Student: The target is a 3-hydroxymyristoyl/3-hydroxydecanoyl-(acyl carrier protein) dehydratase from Methylocaldum, possibly just one domain of it: MTTKSHLVSAEQPVFAGHFPGNPILPGVLLLAFARRTLTETYGYPCRIRRIVRQKFLAPVLPSQTVQVECVPTGSDRLPTEVACRFVNQDGVLVAKADFVVEFSS

The starting binder is a nanobody, numbered sequentially rather than by an antibody scheme: QVQLQESGGGVVGPGGSLRLACAFSGRTDDDFVVAWFRQTPGEERDFVAAIFLSINSKSYGDFVEGRFTITRDNAKNTVNLQMNFLKPEDTADYYCAALILDREDDIYLYWGQGTQVTVSS

Predicted complex (target, then binder):
Amino acid sequence: MTTKSHLVSAEQPVFAGHFPGNPILPGVLLLAFARRTLTETYGYPCRIRRIVRQKFLAPVLPSQTVQVECVPTGSDRLPTEVACRFVNQDGVLVAKADFVVEFSS
Amino acid sequence: QVQLQESGGGVVGPGGSLRLACAFSGRTDDDFVVAWFRQTPGEERDFVAAIFLSINSKSYGDFVEGRFTITRDNAKNTVNLQMNFLKPEDTADYYCAALILDREDDIYLYWGQGTQVTVSS
Repeated sequence: MTTKSHLVSAEQPVFAGHFPGNPILPGVLLLAFARRTLTETYGYPCRIRRIVRQKFLAPVLPSQTVQVECVPTGSDRLPTEVACRFVNQDGVLVAKADFVVEFSS
Repeated sequence: QVQLQESGGGVVGPGGSLRLACAFSGRTDDDFVVAWFRQTPGEERDFVAAIFLSINSKSYGDFVEGRFTITRDNAKNTVNLQMNFLKPEDTADYYCAALILDREDDIYLYWGQGTQVTVSS
């Protein structure tokens, strides 16, 4: 199991303008956090190649911390699929996602 | 730095079709999302459709009900919105937007200037 925490920075450029209640930003944020977590854990740049499934369960807001918990499928040294859970600073599960991934080794 | 330009808006009767195009230029990363939003006067912009270009993943707002299709044209650096079975409720300004995730994991939002779609009886 791989676990890294990420700050949803209020200084993110996307927050500087008017931001309607759009469903795309949470997806981009969680994609970024998963990519960084996997890169830091395995030591090679990671790309998300496909979102197999994704479910949003609670809002992701500026100044929150999101803990990313990724479990590889299989036992390979560099996984090709991961199951990820996203938990905020209050222990609330905010999202789940399964990704197909690719590492540059 | 991404530049967006919408085209293809116009006036149609109910049940008609329109095809919007969003041309984008400038530097792009693999985690580049192009989306369409729409806005009527006095309201917030509503999500219409999005495509994650690196993974060709698409999503649609609930009101679309299978009537619209978002596609990309790699050769022309455009994202198209095919709108079929248009209703008067679809009358709005339609905006293209891009979310760019850079190498520092910063997320930038860019808007186009909009194109008007009018569905009149």

Where does it sit?

Tutor: It covers a largely nonpolar patch around target V14, I24, L25, V28 and A32, bordered by R35, R36 and a strand running from R47 to I51. All three binder CDR loops and some framework residues take part. The structures here are models, and every verdict on binding is a prediction drawn from them, not a measurement.

Student: What does Y108F do in CDR3?

Tutor: It is predicted to be harmful. Binder Y108 rests against target P13, but with phenylalanine the complex cannot be modeled reliably. Only a hydroxyl is removed, so that group may matter, although the contacts do not show how.

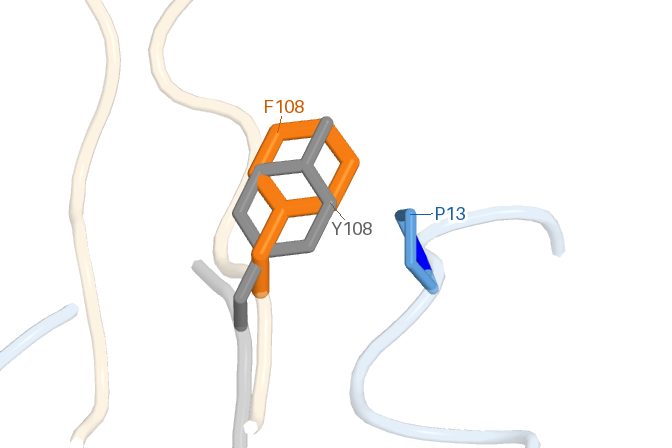
Y108F beside target P13, with the old side chain gray, the new one orange and target residues blue. Only one of the repeated predictions is pictured each time, with dashes for its possible hydrogen bonds; the text counts only contacts that most of the models share.

Student: What about D30S + I107Y?

Tutor: The calculation strongly disfavors the pair, and no dependable binding arrangement emerges. Binder D30 in CDR1 has no steady partner beforehand. Binder I107 in CDR3 nestles among target V14, L25, V28 and L29, while its backbone hydrogen-bonds to Q12 and V14. Tyrosine might crowd that spot, but this variant cannot separate the replacements.

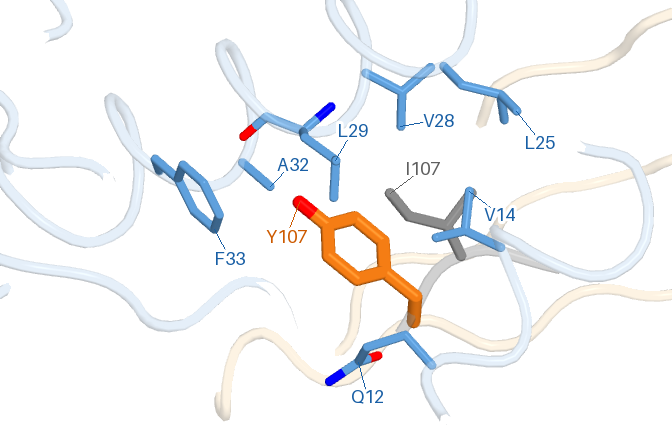
I107Y among target Q12, V14, L25, V28 and L29.

Student: And D31Y, in CDR1?

Tutor: That is favored by the calculation and becomes the best design so far. The aspartate forms a salt bridge with target R35. Tyrosine instead lies against target L31, R35 and I48 and hydrogen-bonds to the I48 backbone, while the backbone of binder D102 gains a hydrogen bond to R35. A ring with a polar tip plausibly suits this mix of nonpolar surface and accessible backbone.

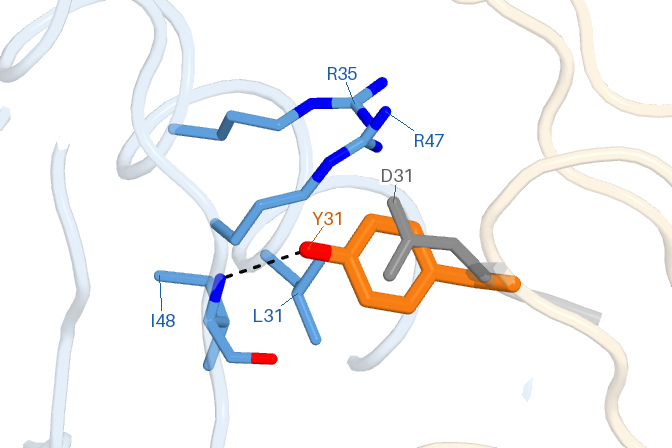
D31Y near target L31, R35, R47 and I48.

Student: With Y31 in place, how does V33L fare?

Tutor: It is predicted to be harmless but no improvement, so V33 stays. Either side chain at this CDR1 position touches target I24, and binder L99 loses its contact with target L25 in the variant. The extra carbon seems to fit without adding anything useful.

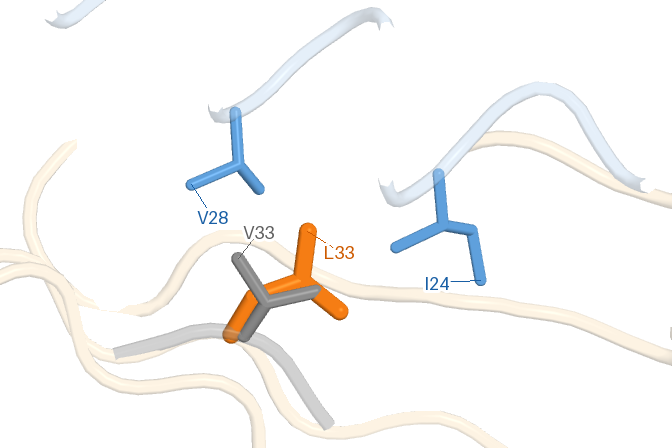
V33L beside target I24 and V28.

Student: What happens with L101W in CDR3?

Tutor: The prediction is that it is very harmful. Tryptophan touches target A32 and R35 just as leucine does, and binder F32, V33 and I55 even gain contacts. However, binder Y31 loses its hold on target L31 and R35 and its hydrogen bond to I48. The large ring probably disturbs the neighboring fit.

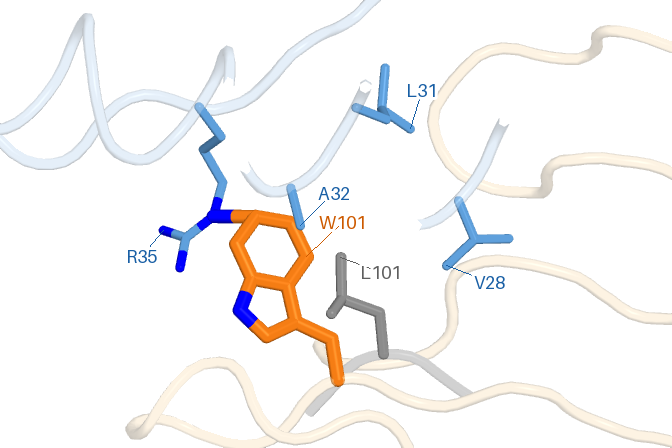
L101W near target V28, L31, A32 and R35.

Student: How about D30L?

Tutor: The calculation neither favors nor disfavors it, and D30 is kept. Where aspartate has no steady partner, leucine reaches target R35 and its backbone hydrogen-bonds to R47. Meanwhile, binder V33 loses target I24 and binder D102 loses its bond to R35, so gains and losses may cancel.

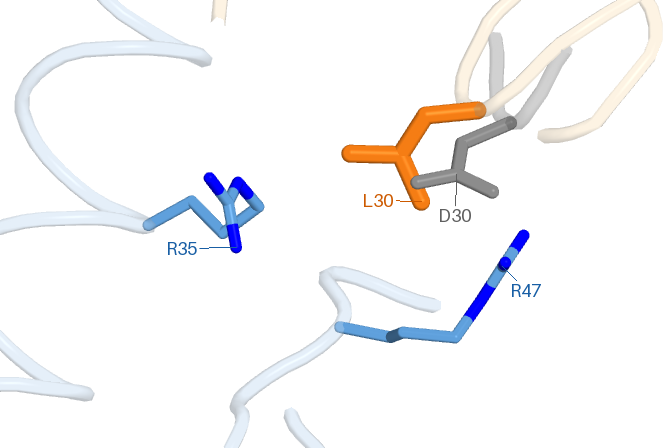
D30L beside target R35 and R47.

Student: And D30Q?

Tutor: This too is predicted to be harmless, with no gain to carry forward. Neither aspartate nor glutamine holds a steady target contact here, which suggests that the binder depends little on this side chain or its charge.

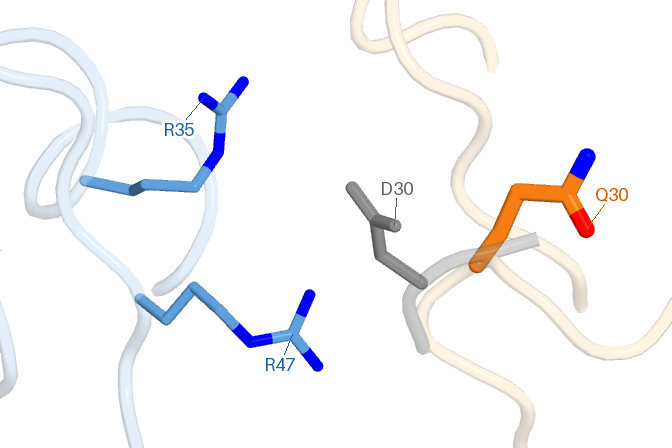
D30Q near target R35 and R47.

Student: What does I107W do?

Tutor: It is strongly disfavored by the calculation. The isoleucine's fit among target V14, L25, V28 and L29 gives way to a complex that cannot be placed with confidence. Tryptophan is hydrophobic too, so bulk or shape is the likely problem, perhaps also for the backbone hydrogen bonds at this position.

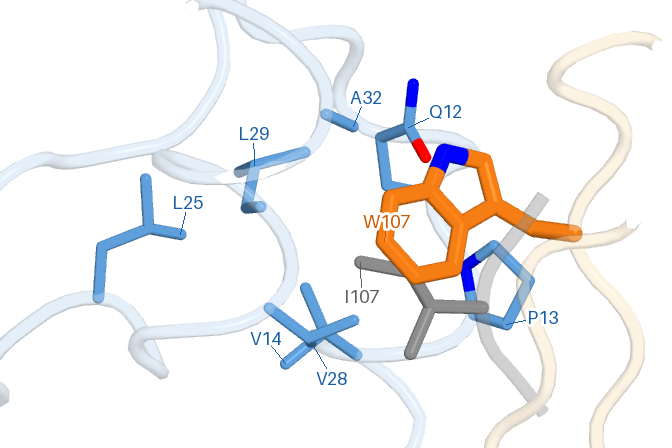
I107W among target Q12, V14, L25, V28 and L29.

Student: What about F52L, in CDR2?

Tutor: The model predicts harm. Phenylalanine sits against target V28, whereas leucine only grazes target L31 and I51. The contact of binder L99 with target L25 and the bond from binder D102 to R35 also go. The broader ring seems to fill this space more completely.

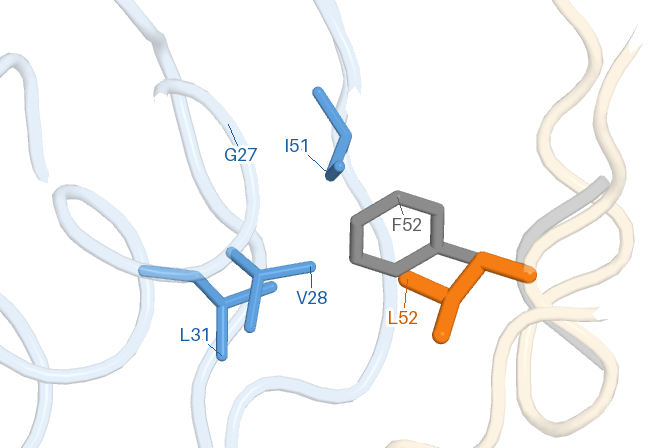
F52L near target V28, L31 and I51.

Student: How does L101F compare with the best design so far?

Tutor: It is predicted to be very harmful. Leucine fits against target A32 and R35, while phenylalanine yields no trustworthy model of the complex. Together with the tryptophan variant, this suggests that a rigid aromatic ring fits poorly against this helix.

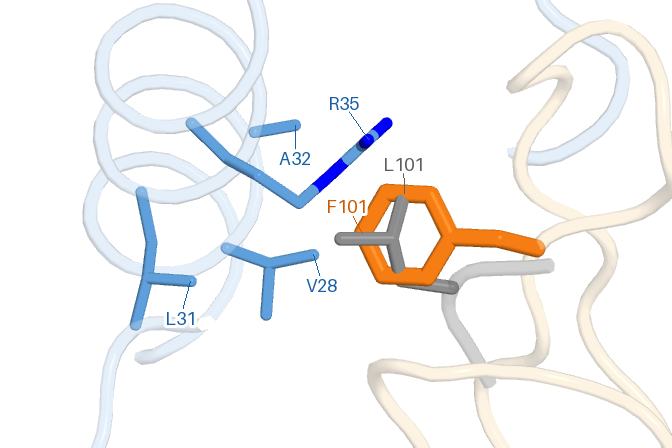
L101F beside target V28, L31, A32 and R35.

Student: And Y31I + F52R?

Tutor: The calculation weighs heavily against them and finds no convincing placement for the binder. Isoleucine cannot make the side-chain hydrogen bond that Y31 offers target I48, and arginine brings charge to where F52 meets nonpolar target V28. Either could hurt, and their shares are unknown.

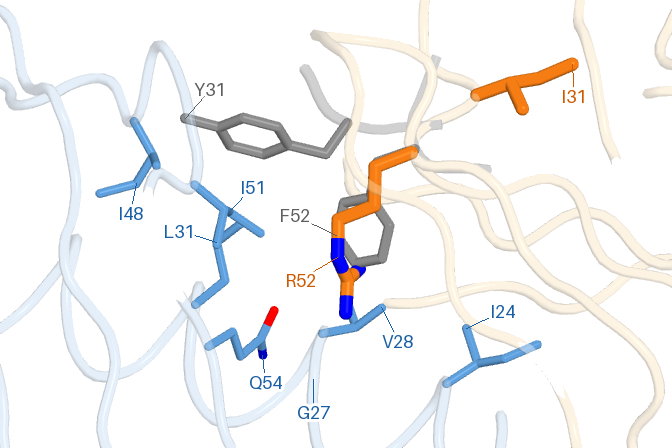
Y31I + F52R laid onto the earlier design's pose, near target V28, L31, I48 and I51.

Student: What comes of V33A?

Tutor: It is disfavored by the calculation. Alanine no longer reaches target I24, although binder F52 picks up that contact, and binder W111 loses target F19. Since leucine is tolerated, the position appears to need more nonpolar volume than a methyl group provides.

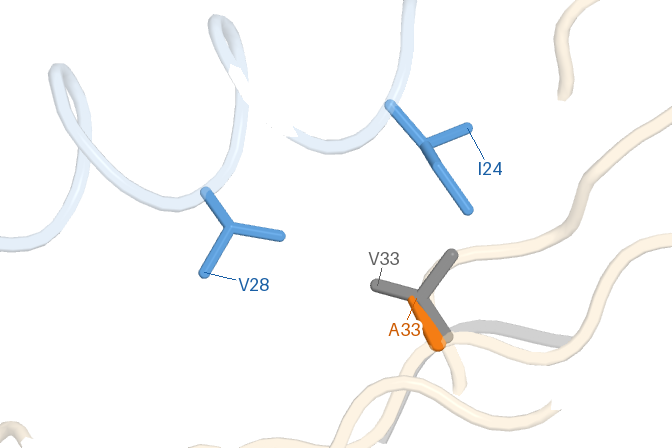
V33A near target I24 and V28.

Student: What about Y108L?

Tutor: A harmful effect is predicted. Leucine still touches target P13, as tyrosine does, but binder D106 loses its own contact with that proline. Both leucine and phenylalanine fall short here, so the whole tyrosine side chain may help to position this part of CDR3.

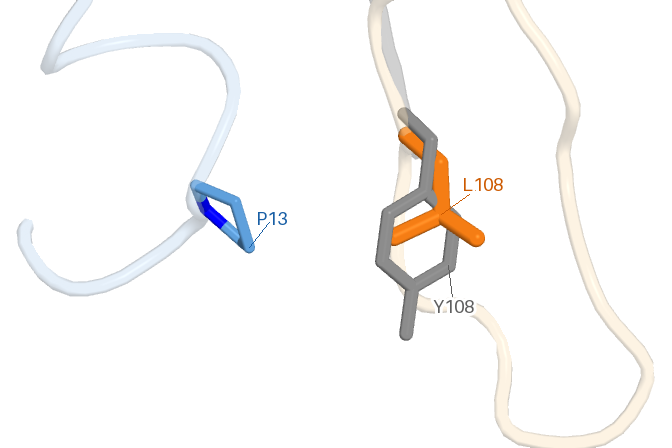
Y108L beside target P13.

Student: And I107K?

Tutor: That is predicted to be severely harmful, and the binder has no reliable position on the target. Lysine would put a charge where isoleucine lies among target V14, L25, V28 and L29. Burying a charge without a partner is costly, so this spot probably demands nonpolar character as well as the right size.

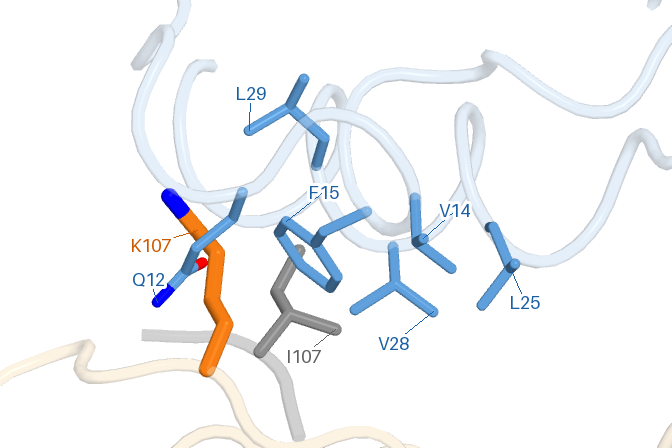
I107K among target V14, F15, L25, V28 and L29.

Student: How does S57H fare, in CDR2?

Tutor: It is predicted to be helpful and joins Y31 in the best design so far. Serine only brushes target I51, while histidine settles against it. The larger, flat side chain likely closes a gap beside the target strand.

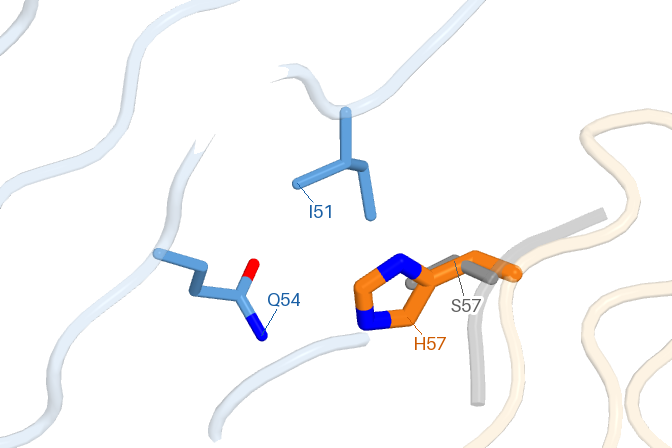
S57H near target I51 and Q54.

Student: On that design, what does L101D do?

Tutor: The calculation strongly disfavors it. Binder L101 now contacts target V28 and A32, and with aspartate the modeled complex becomes unreliable. Target R35 and R36 are nearby, but the immediate surface is nonpolar and presumably a poor home for a carboxylate.

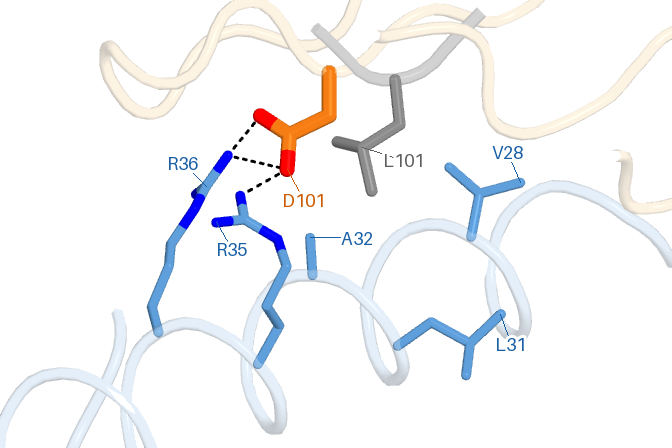
L101D near target V28, A32, R35 and R36.

Student: What about S54E + D106Q?

Tutor: The pair is favored by the calculation, and both enter the best design so far. In CDR2, S54 skims target R49 and E54 skims target R47. In CDR3, Q106 touches target P13 just as D106 does. Glutamate might benefit from the nearby positive charge, but no salt bridge appears. These contacts do not explain the gain, and neither replacement can be credited alone.

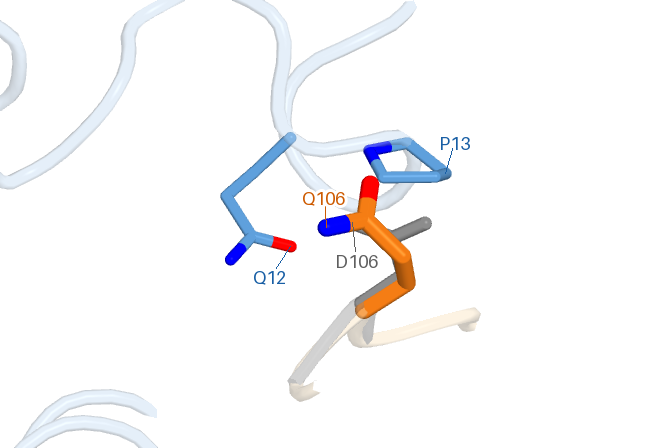
D106Q beside target Q12 and P13.

Student: And Y31D + L109I?

Tutor: Together they are predicted to be very harmful. Aspartate restores the salt bridge with target R35 but gives up tyrosine's contacts with L31, R47 and I48, including the hydrogen bond. In CDR3, position 109 shifts from target V14 to F19. Binder F37, I55 and L101 also lose contacts with target P20, R50 and R35, respectively. Reversing the helpful D31Y probably contributes, but the effect of L109I is not isolated.

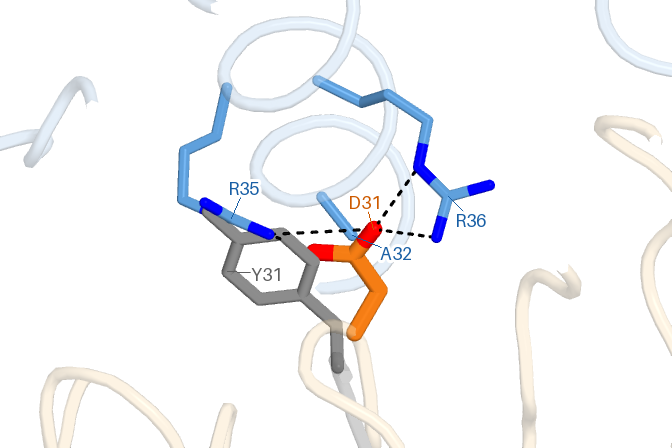
Y31D near target A32, R35 and R36, with the old binder laid onto the new pose.

Student: Which design is best overall?

Tutor: The one carrying D31Y + S54E + S57H + D106Q. The calculation strongly favors it over the start, although its modeled interface is only moderately confident.

Its sequence is: QVQLQESGGGVVGPGGSLRLACAFSGRTDDYFVVAWFRQTPGEERDFVAAIFLEINHKSYGDFVEGRFTITRDNAKNTVNLQMNFLKPEDTADYYCAALILDREDQIYLYWGQGTQVTVSS

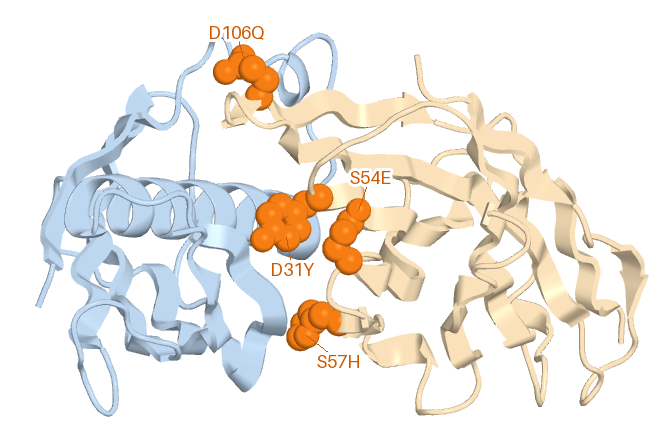
The whole final complex, with the target pale blue, the binder pale orange and side chains that differ from the start as orange spheres.

Student: So what does this target want from a binder?

Tutor: The predictions favor medium-sized aliphatic side chains at the center: binder I107 among target V14, L25, V28 and L29, and binder L101 against V28, A32 and R35. Avoid aromatic bulk and charge at both positions.

Around that center, they favor rings. Binder Y31 covers target L31 and bonds to the I48 backbone, F52 meets target V28 and L31, H57 meets target I51, and Y108 meets target P13. Avoid leucine at 52, phenylalanine or leucine at 108, and trading Y31 for a salt bridge. Binder position 33 accepts valine or leucine, but alanine is disfavored.

Binder E54 and Q106 are supported only as a pair. Position 30 looks permissive, even though D30 forms salt bridges with target R35 and R47 in the final model. That model also keeps binder F47, A50 and L99 against target I24, and binder D105 paired with target R35 and R36, but no variant tests those positions.